A lone tryptophan stood out on the patch of target where this binder was modelled. Large, flat and mostly nonpolar, it was the only aromatic residue in a site otherwise made of arginines, glutamines, small residues and a few aliphatic ones. The target was a helix-turn-helix transcriptional regulator from Tistrella, a member of a broad class of proteins that typically bind DNA. The binder was a nanobody of 116 residues. Everything said here about binding, the poses and contacts included, was computed and never measured at the bench.

Target sequence: MIDYSGVDRLVGQRIRAWRQASGLTQAELGDRVGVTFQQIQKYERGHNRVSVSRLFGIAHALGVSPLTFMDGVDVAIPGEPGVTDRLTWSSDPEVVCLVEACGRLPRHLRRGMVKVMTDMVDAVTMAAPLGAHHR

Starting nanobody: QVQLQESGGGLVQAGGSLRLSCVASGRISSSNIMVWFRQAPGKERKFVAAILRGSTKYAESVKGRFTISRDNAKNTVHLQMNSLKPEDTAVYYCHSRDVRREASYWGKGTQVTVSS

The predicted pose of the binder on its target:
Amino acid sequence: MIDYSGVDRLVGQRIRAWRQASGLTQAELGDRVGVTFQQIQKYERGHNRVSVSRLFGIAHALGVSPLTFMDGVDVAIPGEPGVTDRLTWSSDPEVVCLVEACGRLPRHLRRGMVKVMTDMVDAVTMAAPLGAHHR
Amino acid sequence: QVQLQESGGGLVQAGGSLRLSCVASGRISSSNIMVWFRQAPGKERKFVAAILRGSTKYAESVKGRFTISRDNAKNTVHLQMNSLKPEDTAVYYCHSRDVRREASYWGKGTQVTVSS
Repeated sequence: MIDYSGVDRLVGQRIRAWRQASGLTQAELGDRVGVTFQQIQKYERGHNRVSVSRLFGIAHALGVSPLTFMDGVDVAIPGEPGVTDRLTWSSDPEVVCLVEACGRLPRHLRRGMVKVMTDMVDAVTMAAPLGAHHR
Repeated sequence: QVQLQESGGGLVQAGGSLRLSCVASGRISSSNIMVWFRQAPGKERKFVAAILRGSTKYAESVKGRFTISRDNAKNTVHLQMNSLKPEDTAVYYCHSRDVRREASYWGKGTQVTVSS
């Protein structure tokens, strides 16, 4: 059985870290999010699960991306591969450059680039012995 | 125990640039939040910038002028300060919060003085 409670603790610790860095009390954060300071305290301790919608509200109140709460949190799941490692691509300079370039393209050209890149990934994957993981 | 050492402060003319570094001795996980604070003479310590993995946040007074970055291989956090103003004069402190251990660490600070 996989224990996911470590994810709640890590997310809560990140909420606390960003709140404290922002100079906010639990009451002030609660006011911005629309919950009591006791609820914020429980989130920070990992005693209450935080819904995805509530994480977005907290991220907005703290002026940070909601992804900061989930990036790499699967390290707190015993035996899981790094499923959230894709979120770390946002810090890779080559990936950032590619994303910005794609964002400046007209939509039809952006779709074309996605196809080219996915075709290249498929070609690389078919040359590898791990075809069982390809769908 | 983690100890933080700031460097790169000094005297610079307004409009100039400085790059601060904070090197951690001891184990700091890439999951630690790294924060820069500053304290002007006679004032309280104020938030400047923070980084947690790839996510950043800046005080409004420094947005567009300062950039925080992190070099996990060297266990170092940088603060690139451009377009410096006399009101940026302060002691700059590096601060780390260990998300998993709920522990925090402070550096000794480095003086930044911006002359007009």

Residues were numbered sequentially along each chain as shown, not by an antibody numbering scheme.

The tryptophan was the target's Trp18. It shared a helical stretch with Gln13, Arg14, Arg16, Ala17, Gln20, Ala21 and Ser22. Beside it lay a second stretch of helix and loop, running from Leu62 through Val64, Ser65, Leu67 and Thr68 to Asp71 and Gly72.

In the starting model, the nanobody's Ile33 (CDR1) packed against Ala17 and Trp18, and its framework Phe47 covered Ala21. From CDR2, Ala50 and Leu52 reached Trp18, Arg53 formed a salt bridge with Asp71, Ser55 hydrogen-bonded to Thr68, and Lys57 bonded to Ser22 and to the backbone of Leu62. From CDR3, Arg97 lay on Ala17 and Gln20, and Val99 on Leu10 and Gln13.

## Trial 1: R100P

The substitution R100P, in CDR3, improved predicted binding, and the design carrying it became the parent. The binder's Arg100 had made only glancing contact with the target's Leu10, Gln13, Val75 and Ala76. Pro100 packed more firmly, on Gln13 alone, while the neighbouring Val99 gained contacts with Arg16 and Ala17. The arginine had no acidic partner among the residues it touched, so giving up its charge probably cost little.

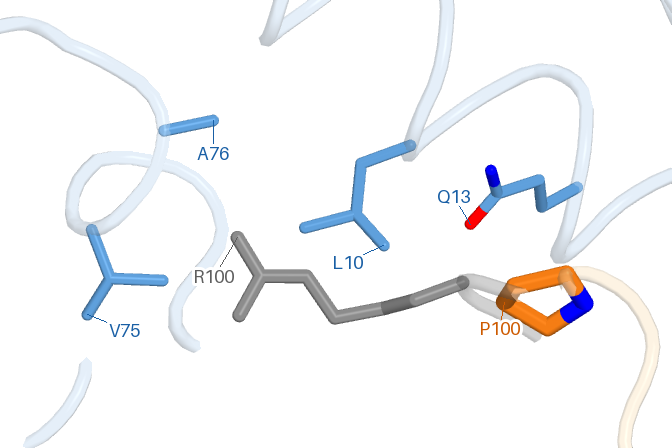
Close-up of R100P, with the old side chain in gray, the new one in orange and the target's Leu10, Gln13, Val75 and Ala76 in blue. Each close-up shows one of several predicted models, with close polar atoms joined by dashes; the text counts only contacts that most of the models share.

## Trial 2: I33M, S55Y and R97I

I33M in CDR1, S55Y in CDR2 and R97I in CDR3 were made together, and the combination was predicted to improve binding. All three were carried forward. Met33 kept the contacts of Ile33 with the target's Ala17 and Trp18. At position 55, serine had hydrogen-bonded to Thr68 and touched it; tyrosine spread over Ser65, Leu67, Thr68 and Asp71. At position 97, arginine had packed on Gln20, whereas isoleucine only brushed Ala17.

The nanobody also shifted on the target. Val99 exchanged Arg16 for Arg14, and the backbone of Pro100 hydrogen-bonded to Gln13. The larger aromatic surface of Tyr55 was the most visible gain and may have contributed, but this trial could not divide the credit among the three substitutions.

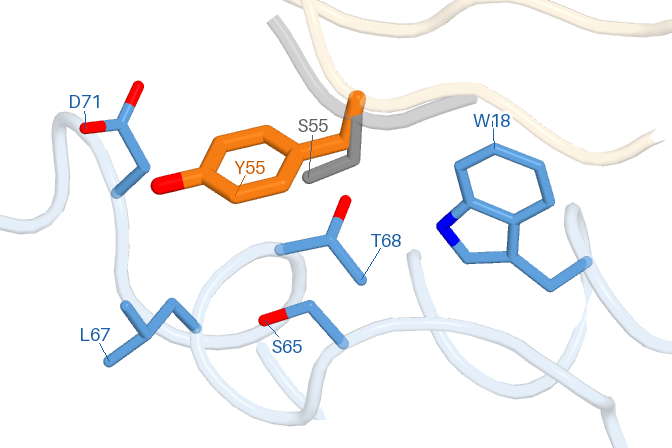
Close-up of S55Y, with the target's Trp18, Ser65, Leu67, Thr68 and Asp71.

## Trial 3: L52W

With L52W, in CDR2, the design scored above the parent and replaced it. The binder's Leu52 had packed on the target's Arg14 and Trp18. Trp52 kept both and added Thr68 and Asp71, so one side chain now touched both halves of the site.

The pose moved again, with mixed effects. The framework residue Phe37 gained Ala21 and Gly23, and Phe47 gained Ser22. In exchange, Ala50 lost its packing on Trp18, Arg53 its packing on Asp71 (though not its salt bridge), and Tyr55 its contact with Ser65. The likeliest reason for the net gain was the broader aromatic surface that tryptophan offered.

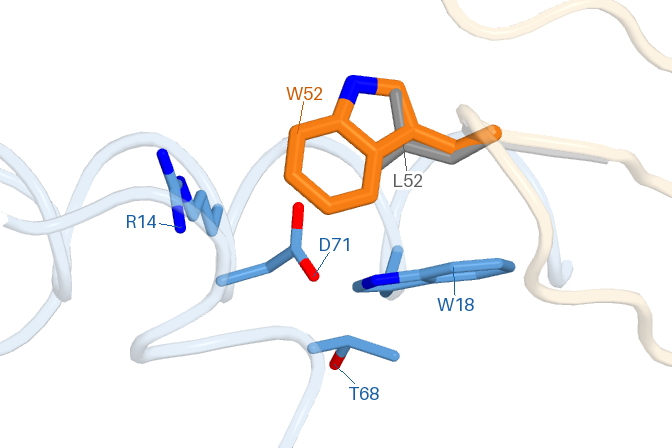
Close-up of L52W, with the old binder laid onto the new pose and the target's Arg14, Trp18, Thr68 and Asp71 drawn.

## Trial 4: E102S

E102S, in CDR3, left predicted binding essentially unchanged, and the parent was kept. The binder's Glu102 had made only slight contact with the target's Gln13. Ser102 instead formed a hydrogen bond to Arg16. On paper that looked like a better contact, and the model did not show why it brought no benefit.

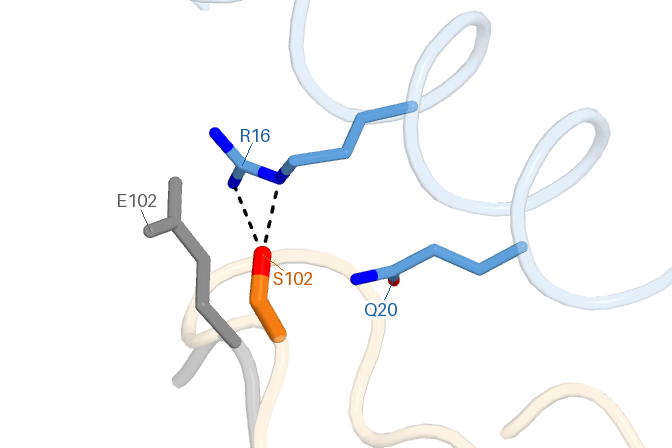
Close-up of E102S, with the old binder laid onto the new pose and the target's Arg16 and Gln20 drawn.

## Trial 5: S104Q

The CDR3 substitution S104Q made no real difference to predicted binding, so the parent stood. Ser104 had no lasting contact with the target, and the longer Gln104 managed only a light touch on the target's Gln20. A contact that slight would be expected to add little.

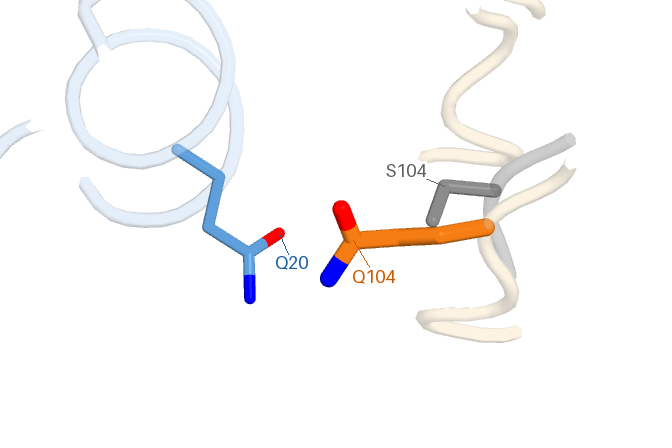
Close-up of S104Q, with the target's Gln20.

## Trial 6: V99T

V99T, in CDR3, was predicted to impair binding and was not kept. The parent's Val99 packed on the target's Gln13, Arg14 and Ala17; Thr99 held on to Gln13 and Ala17 but lost Arg14. The two side chains are close in size, so the added polarity of threonine was the probable disadvantage at a position that worked by packing.

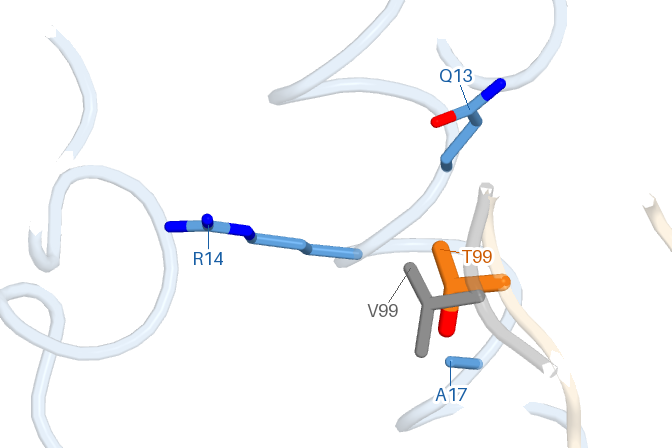
Close-up of V99T, with the old binder laid onto the new pose and the target's Gln13, Arg14 and Ala17 drawn.

## Trial 7: R27K

Predicted binding was about the same after R27K, in CDR1, and the parent remained in place. The binder's Arg27 had packed on the target's Arg104, and Lys27 made no lasting contact at all. Because the lost contact had brought two positive charges together, it was probably worth little to begin with.

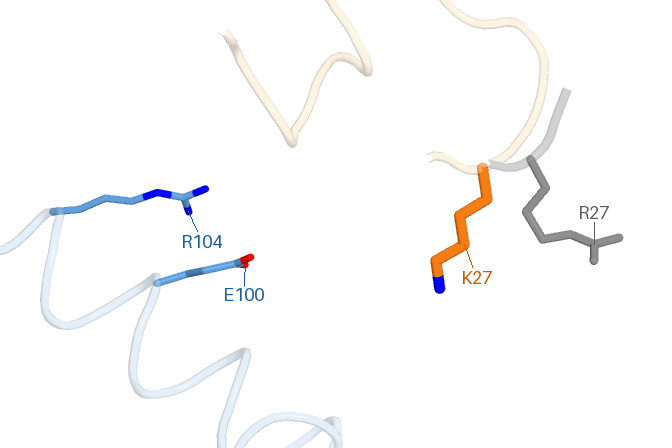
Close-up of R27K, with the target's Glu100 and Arg104.

## Trial 8: Y55T

Y55T, in CDR2, reduced predicted binding, and the parent was retained. In that parent, Tyr55 packed on the target's Trp18, Leu67, Thr68 and Asp71 and also hydrogen-bonded to Asp71. Thr55 kept only Trp18.

The damage reached its neighbours. The binder's Trp52 lost Thr68 and Asp71, and Arg53 lost its hydrogen bond to the backbone of Asp71. Threonine was presumably too small to cover the surface that tyrosine had covered.

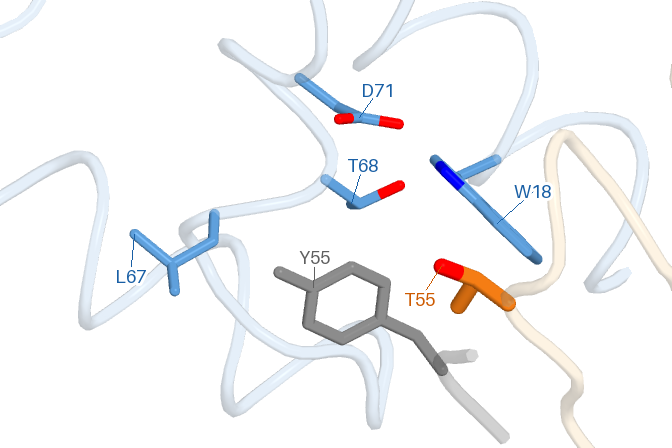
Close-up of Y55T, with the target's Trp18, Leu67, Thr68 and Asp71.

## Trial 9: R53S

R53S, also in CDR2, scored below the parent and was dropped. The parent's Arg53 made a salt bridge with the target's Asp71 and a hydrogen bond to that residue's backbone, although it also sat near the like charge of Arg14. Ser53 escaped that repulsion and still hydrogen-bonded to Asp71, but it had no charge with which to form a salt bridge. The inference was that attraction to the aspartate outweighed the discomfort of the nearby arginine.

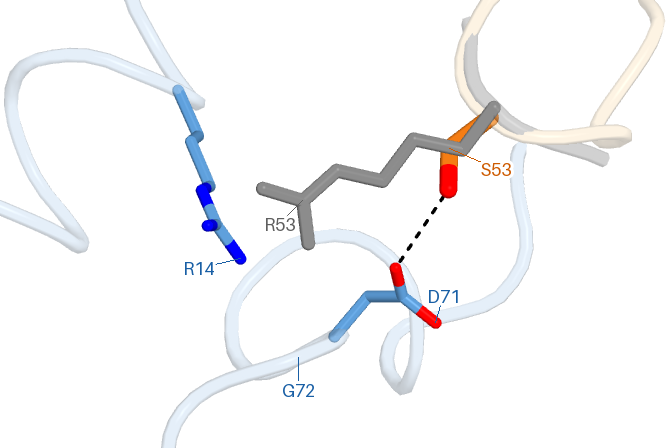
Close-up of R53S, with the target's Arg14, Asp71 and Gly72.

## Trial 10: S29A, V35D and A50S

S29A and V35D in CDR1 were combined with A50S in CDR2, and predicted binding fell sharply. The parent was unchanged. There, Ser29 had grazed the target's Glu100, Val35 had packed on Ala21, and Ala50 had lightly touched Trp18 and Ala21.

The model could not place the altered nanobody reliably, so there were no new contacts to compare. Setting the charge of Asp35 where a nonpolar side chain had met an alanine was a plausible cause, but the three substitutions were never separated.

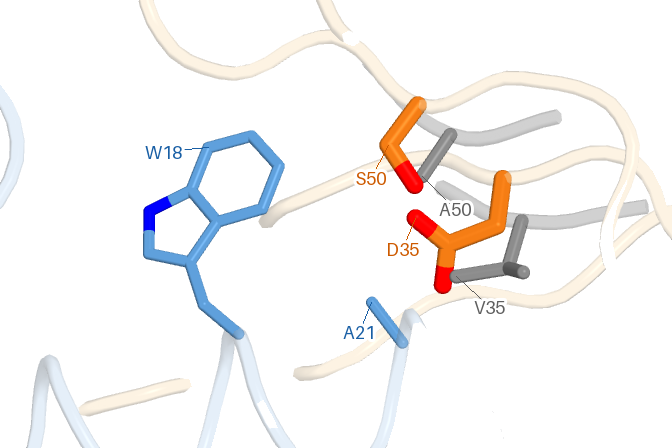
Close-up of A50S and V35D, with the target's Trp18 and Ala21.

## Trial 11: R53T

R53T was predicted to diminish binding, and the parent was kept. Threonine lost both the salt bridge and the backbone hydrogen bond that the binder's Arg53 had made with the target's Asp71, leaving only a faint contact with that residue. Val99, over in CDR3, also lost its packing on Arg14. As with serine at this position, the missing positive charge was the simplest explanation.

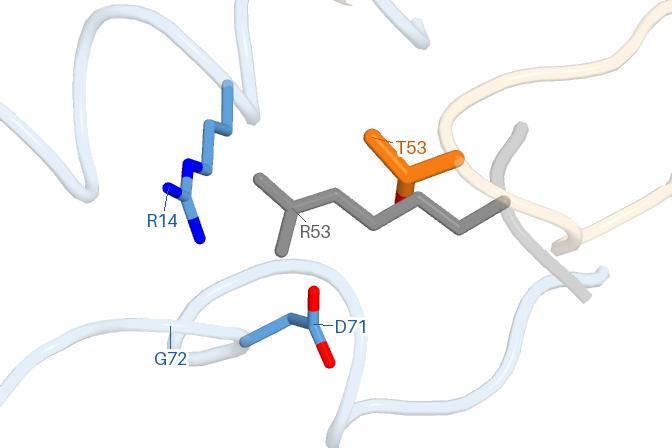
Close-up of R53T, with the target's Arg14, Asp71 and Gly72.

## Trial 12: Y55L

Y55L reduced predicted binding by a large margin, and the parent stayed as it was. Leu55 packed only on the target's Thr68, giving up the contacts of Tyr55 with Trp18, Leu67 and Asp71 and its hydrogen bond to Asp71. Leucine is nonpolar and fairly bulky, so greasiness alone evidently did not replace a side chain that was both aromatic and able to hydrogen-bond. The contacts did not settle why leucine fared so much worse than threonine had.

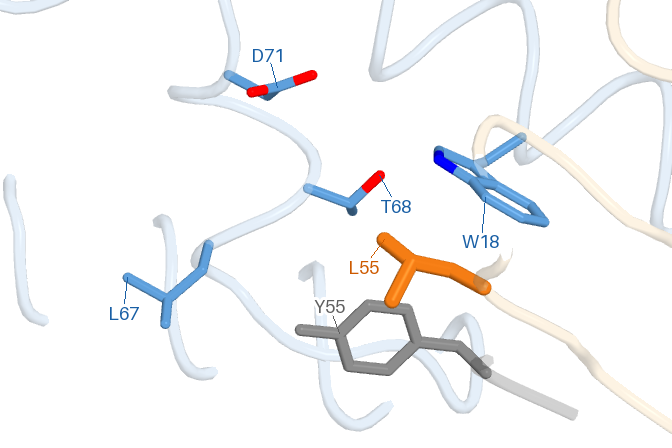
Close-up of Y55L, with the target's Trp18, Leu67, Thr68 and Asp71.

## Trial 13: R53L, V99S and P100S

R53L in CDR2 was joined by V99S and P100S in CDR3, and the trio was predicted to impair binding severely. None was kept. Leu53 barely met the target's Arg14 and lost every link to Asp71. Ser99 kept Ala17 but not Gln13 or Arg14. Pro100 had packed on the target's Val96, while Ser100 only grazed Gln13.

The pose shifted as well. The binder's Lys57 gained packing on Trp18, but Phe37 lost Ala21, Trp52 lost Asp71 and Tyr55 lost Leu67. Loss of charge at 53 and of nonpolar surface at 99 fitted the earlier single substitutions there, though the share of each in this large drop remained unknown.

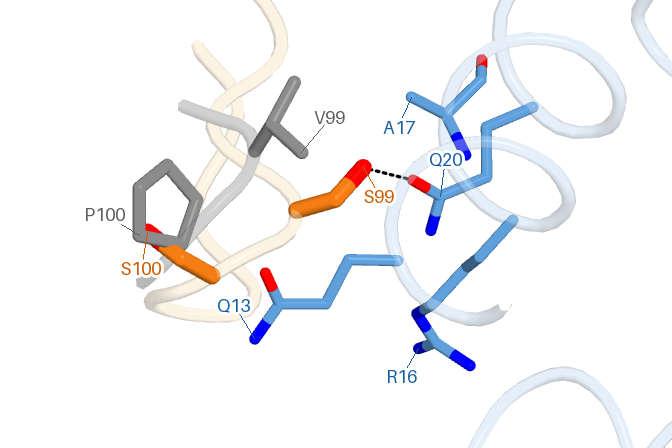
Close-up of V99S and P100S, with the old binder laid onto the new pose and the target's Gln13, Arg16, Ala17 and Gln20 drawn.

## Trial 14: V35P, G54S and E102S

V35P in CDR1, G54S in CDR2 and E102S in CDR3 were introduced together. Predicted binding improved, and the triple substitution became the new parent. Pro35 packed on the target's Ala21 just as Val35 had, and position 54 had no lasting contact before or after. Ser102 hydrogen-bonded to Arg16 and packed on it, where Glu102 had only skimmed Gln13. Phe37 also gained Ser22.

The clearest new contact came from Ser102, yet E102S alone had made no difference in the earlier trial. The gain therefore belonged to the combination, and the contacts did not show which partner mattered.

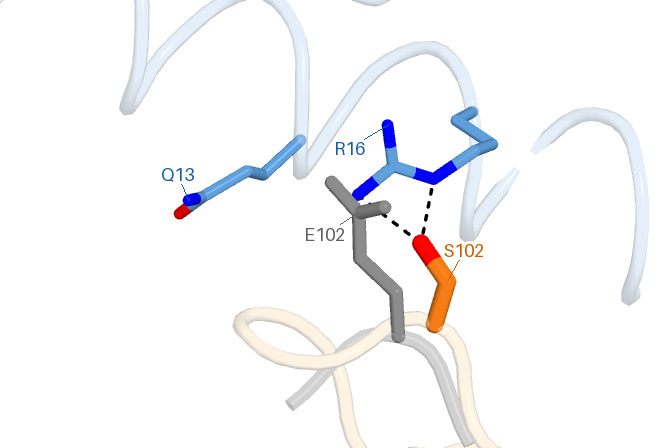
Close-up of E102S, with the target's Gln13 and Arg16.

## Trial 15: R53K

R53K scored level with the parent, which was left as it was. Lys53 kept the salt bridge with the target's Asp71 and packed on it, while losing the hydrogen bond that Arg53 had made to its backbone. Like arginine, it sat close to Arg14. Serine and threonine had both done worse here, so the retained positive charge was probably what protected predicted binding.

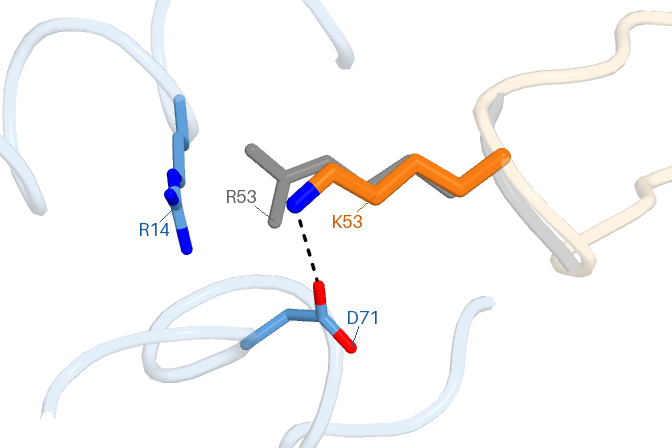
Close-up of R53K, with the old binder laid onto the new pose and the target's Arg14 and Asp71 drawn.

## Trial 16: V99Q

With V99Q, predicted binding was reduced, and the parent held its place. Gln99 packed only on the target's Ala17, losing the contacts of Val99 with Gln13 and Arg14. The hydrogen bond between the binder's Ser102 and the target's Arg16 disappeared too. Glutamine is longer than valine but polar, which again suggested that this position favored a nonpolar side chain.

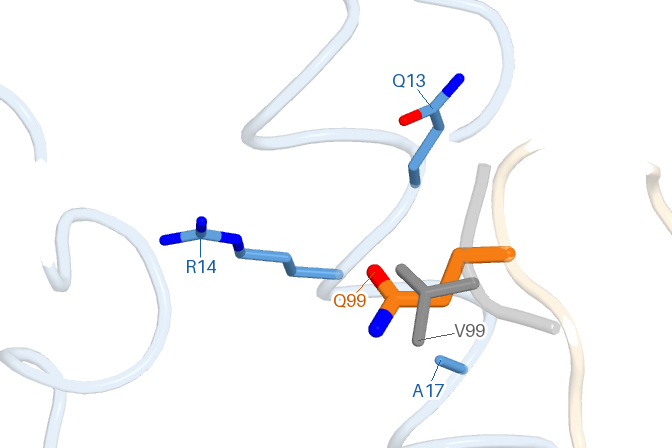
Close-up of V99Q, with the old binder laid onto the new pose and the target's Gln13, Arg14 and Ala17 drawn.

## The best design

The best design overall was the one reached in trial 14. It carried I33M, V35P, L52W, G54S, S55Y, R97I, R100P and E102S, and it was predicted to bind far better than the starting nanobody.

Final nanobody: QVQLQESGGGLVQAGGSLRLSCVASGRISSSNMMPWFRQAPGKERKFVAAIWRSYTKYAESVKGRFTISRDNAKNTVHLQMNSLKPEDTAVYYCHSIDVPRSASYWGKGTQVTVSS

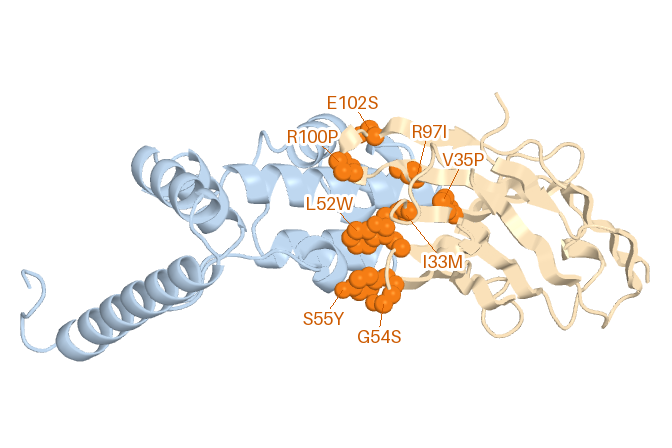
The whole final complex, with the target in pale blue, the binder in pale orange and the side chains that differ from the start as orange spheres.

## What this target wanted from a binder

The predictions favored a broad aromatic surface from CDR2. Trp52 spanned the target's Arg14, Trp18, Thr68 and Asp71, and improved on leucine when changed alone. Beside it, Tyr55 combined packing on Trp18, Leu67 and Thr68 with a hydrogen bond to Asp71; threonine was a poor substitute and leucine a worse one.

Position 53 called for a positive charge facing Asp71. Arginine and lysine were predicted to serve equally well, despite the nearby Arg14. Serine and threonine weakened predicted binding, and leucine appeared only within a combination that failed badly.

In CDR3, position 99 favored a compact nonpolar side chain against Gln13, Arg14 and Ala17. Threonine and glutamine both lost ground there, and serine was part of the same failed combination. At position 100, proline was predicted to be better than arginine.

Around Ala21 and Ser22, the best model used nonpolar side chains: Met33, Pro35, Phe37, Phe47 and Ile97. The substitutions at 33, 35 and 97 were tested only in groups, so their separate worth was unproven. An acidic residue at 35 was best treated with caution, though it too was tried only in company. Ser102 offered a bond to Arg16, but helped only alongside other changes.

Positions 27 and 104 had little influence in the single substitutions tried. For a new binder, the predictions favored keeping the aromatic pair, the positive charge at 53 and the nonpolar contact at 99 before adjusting the edges.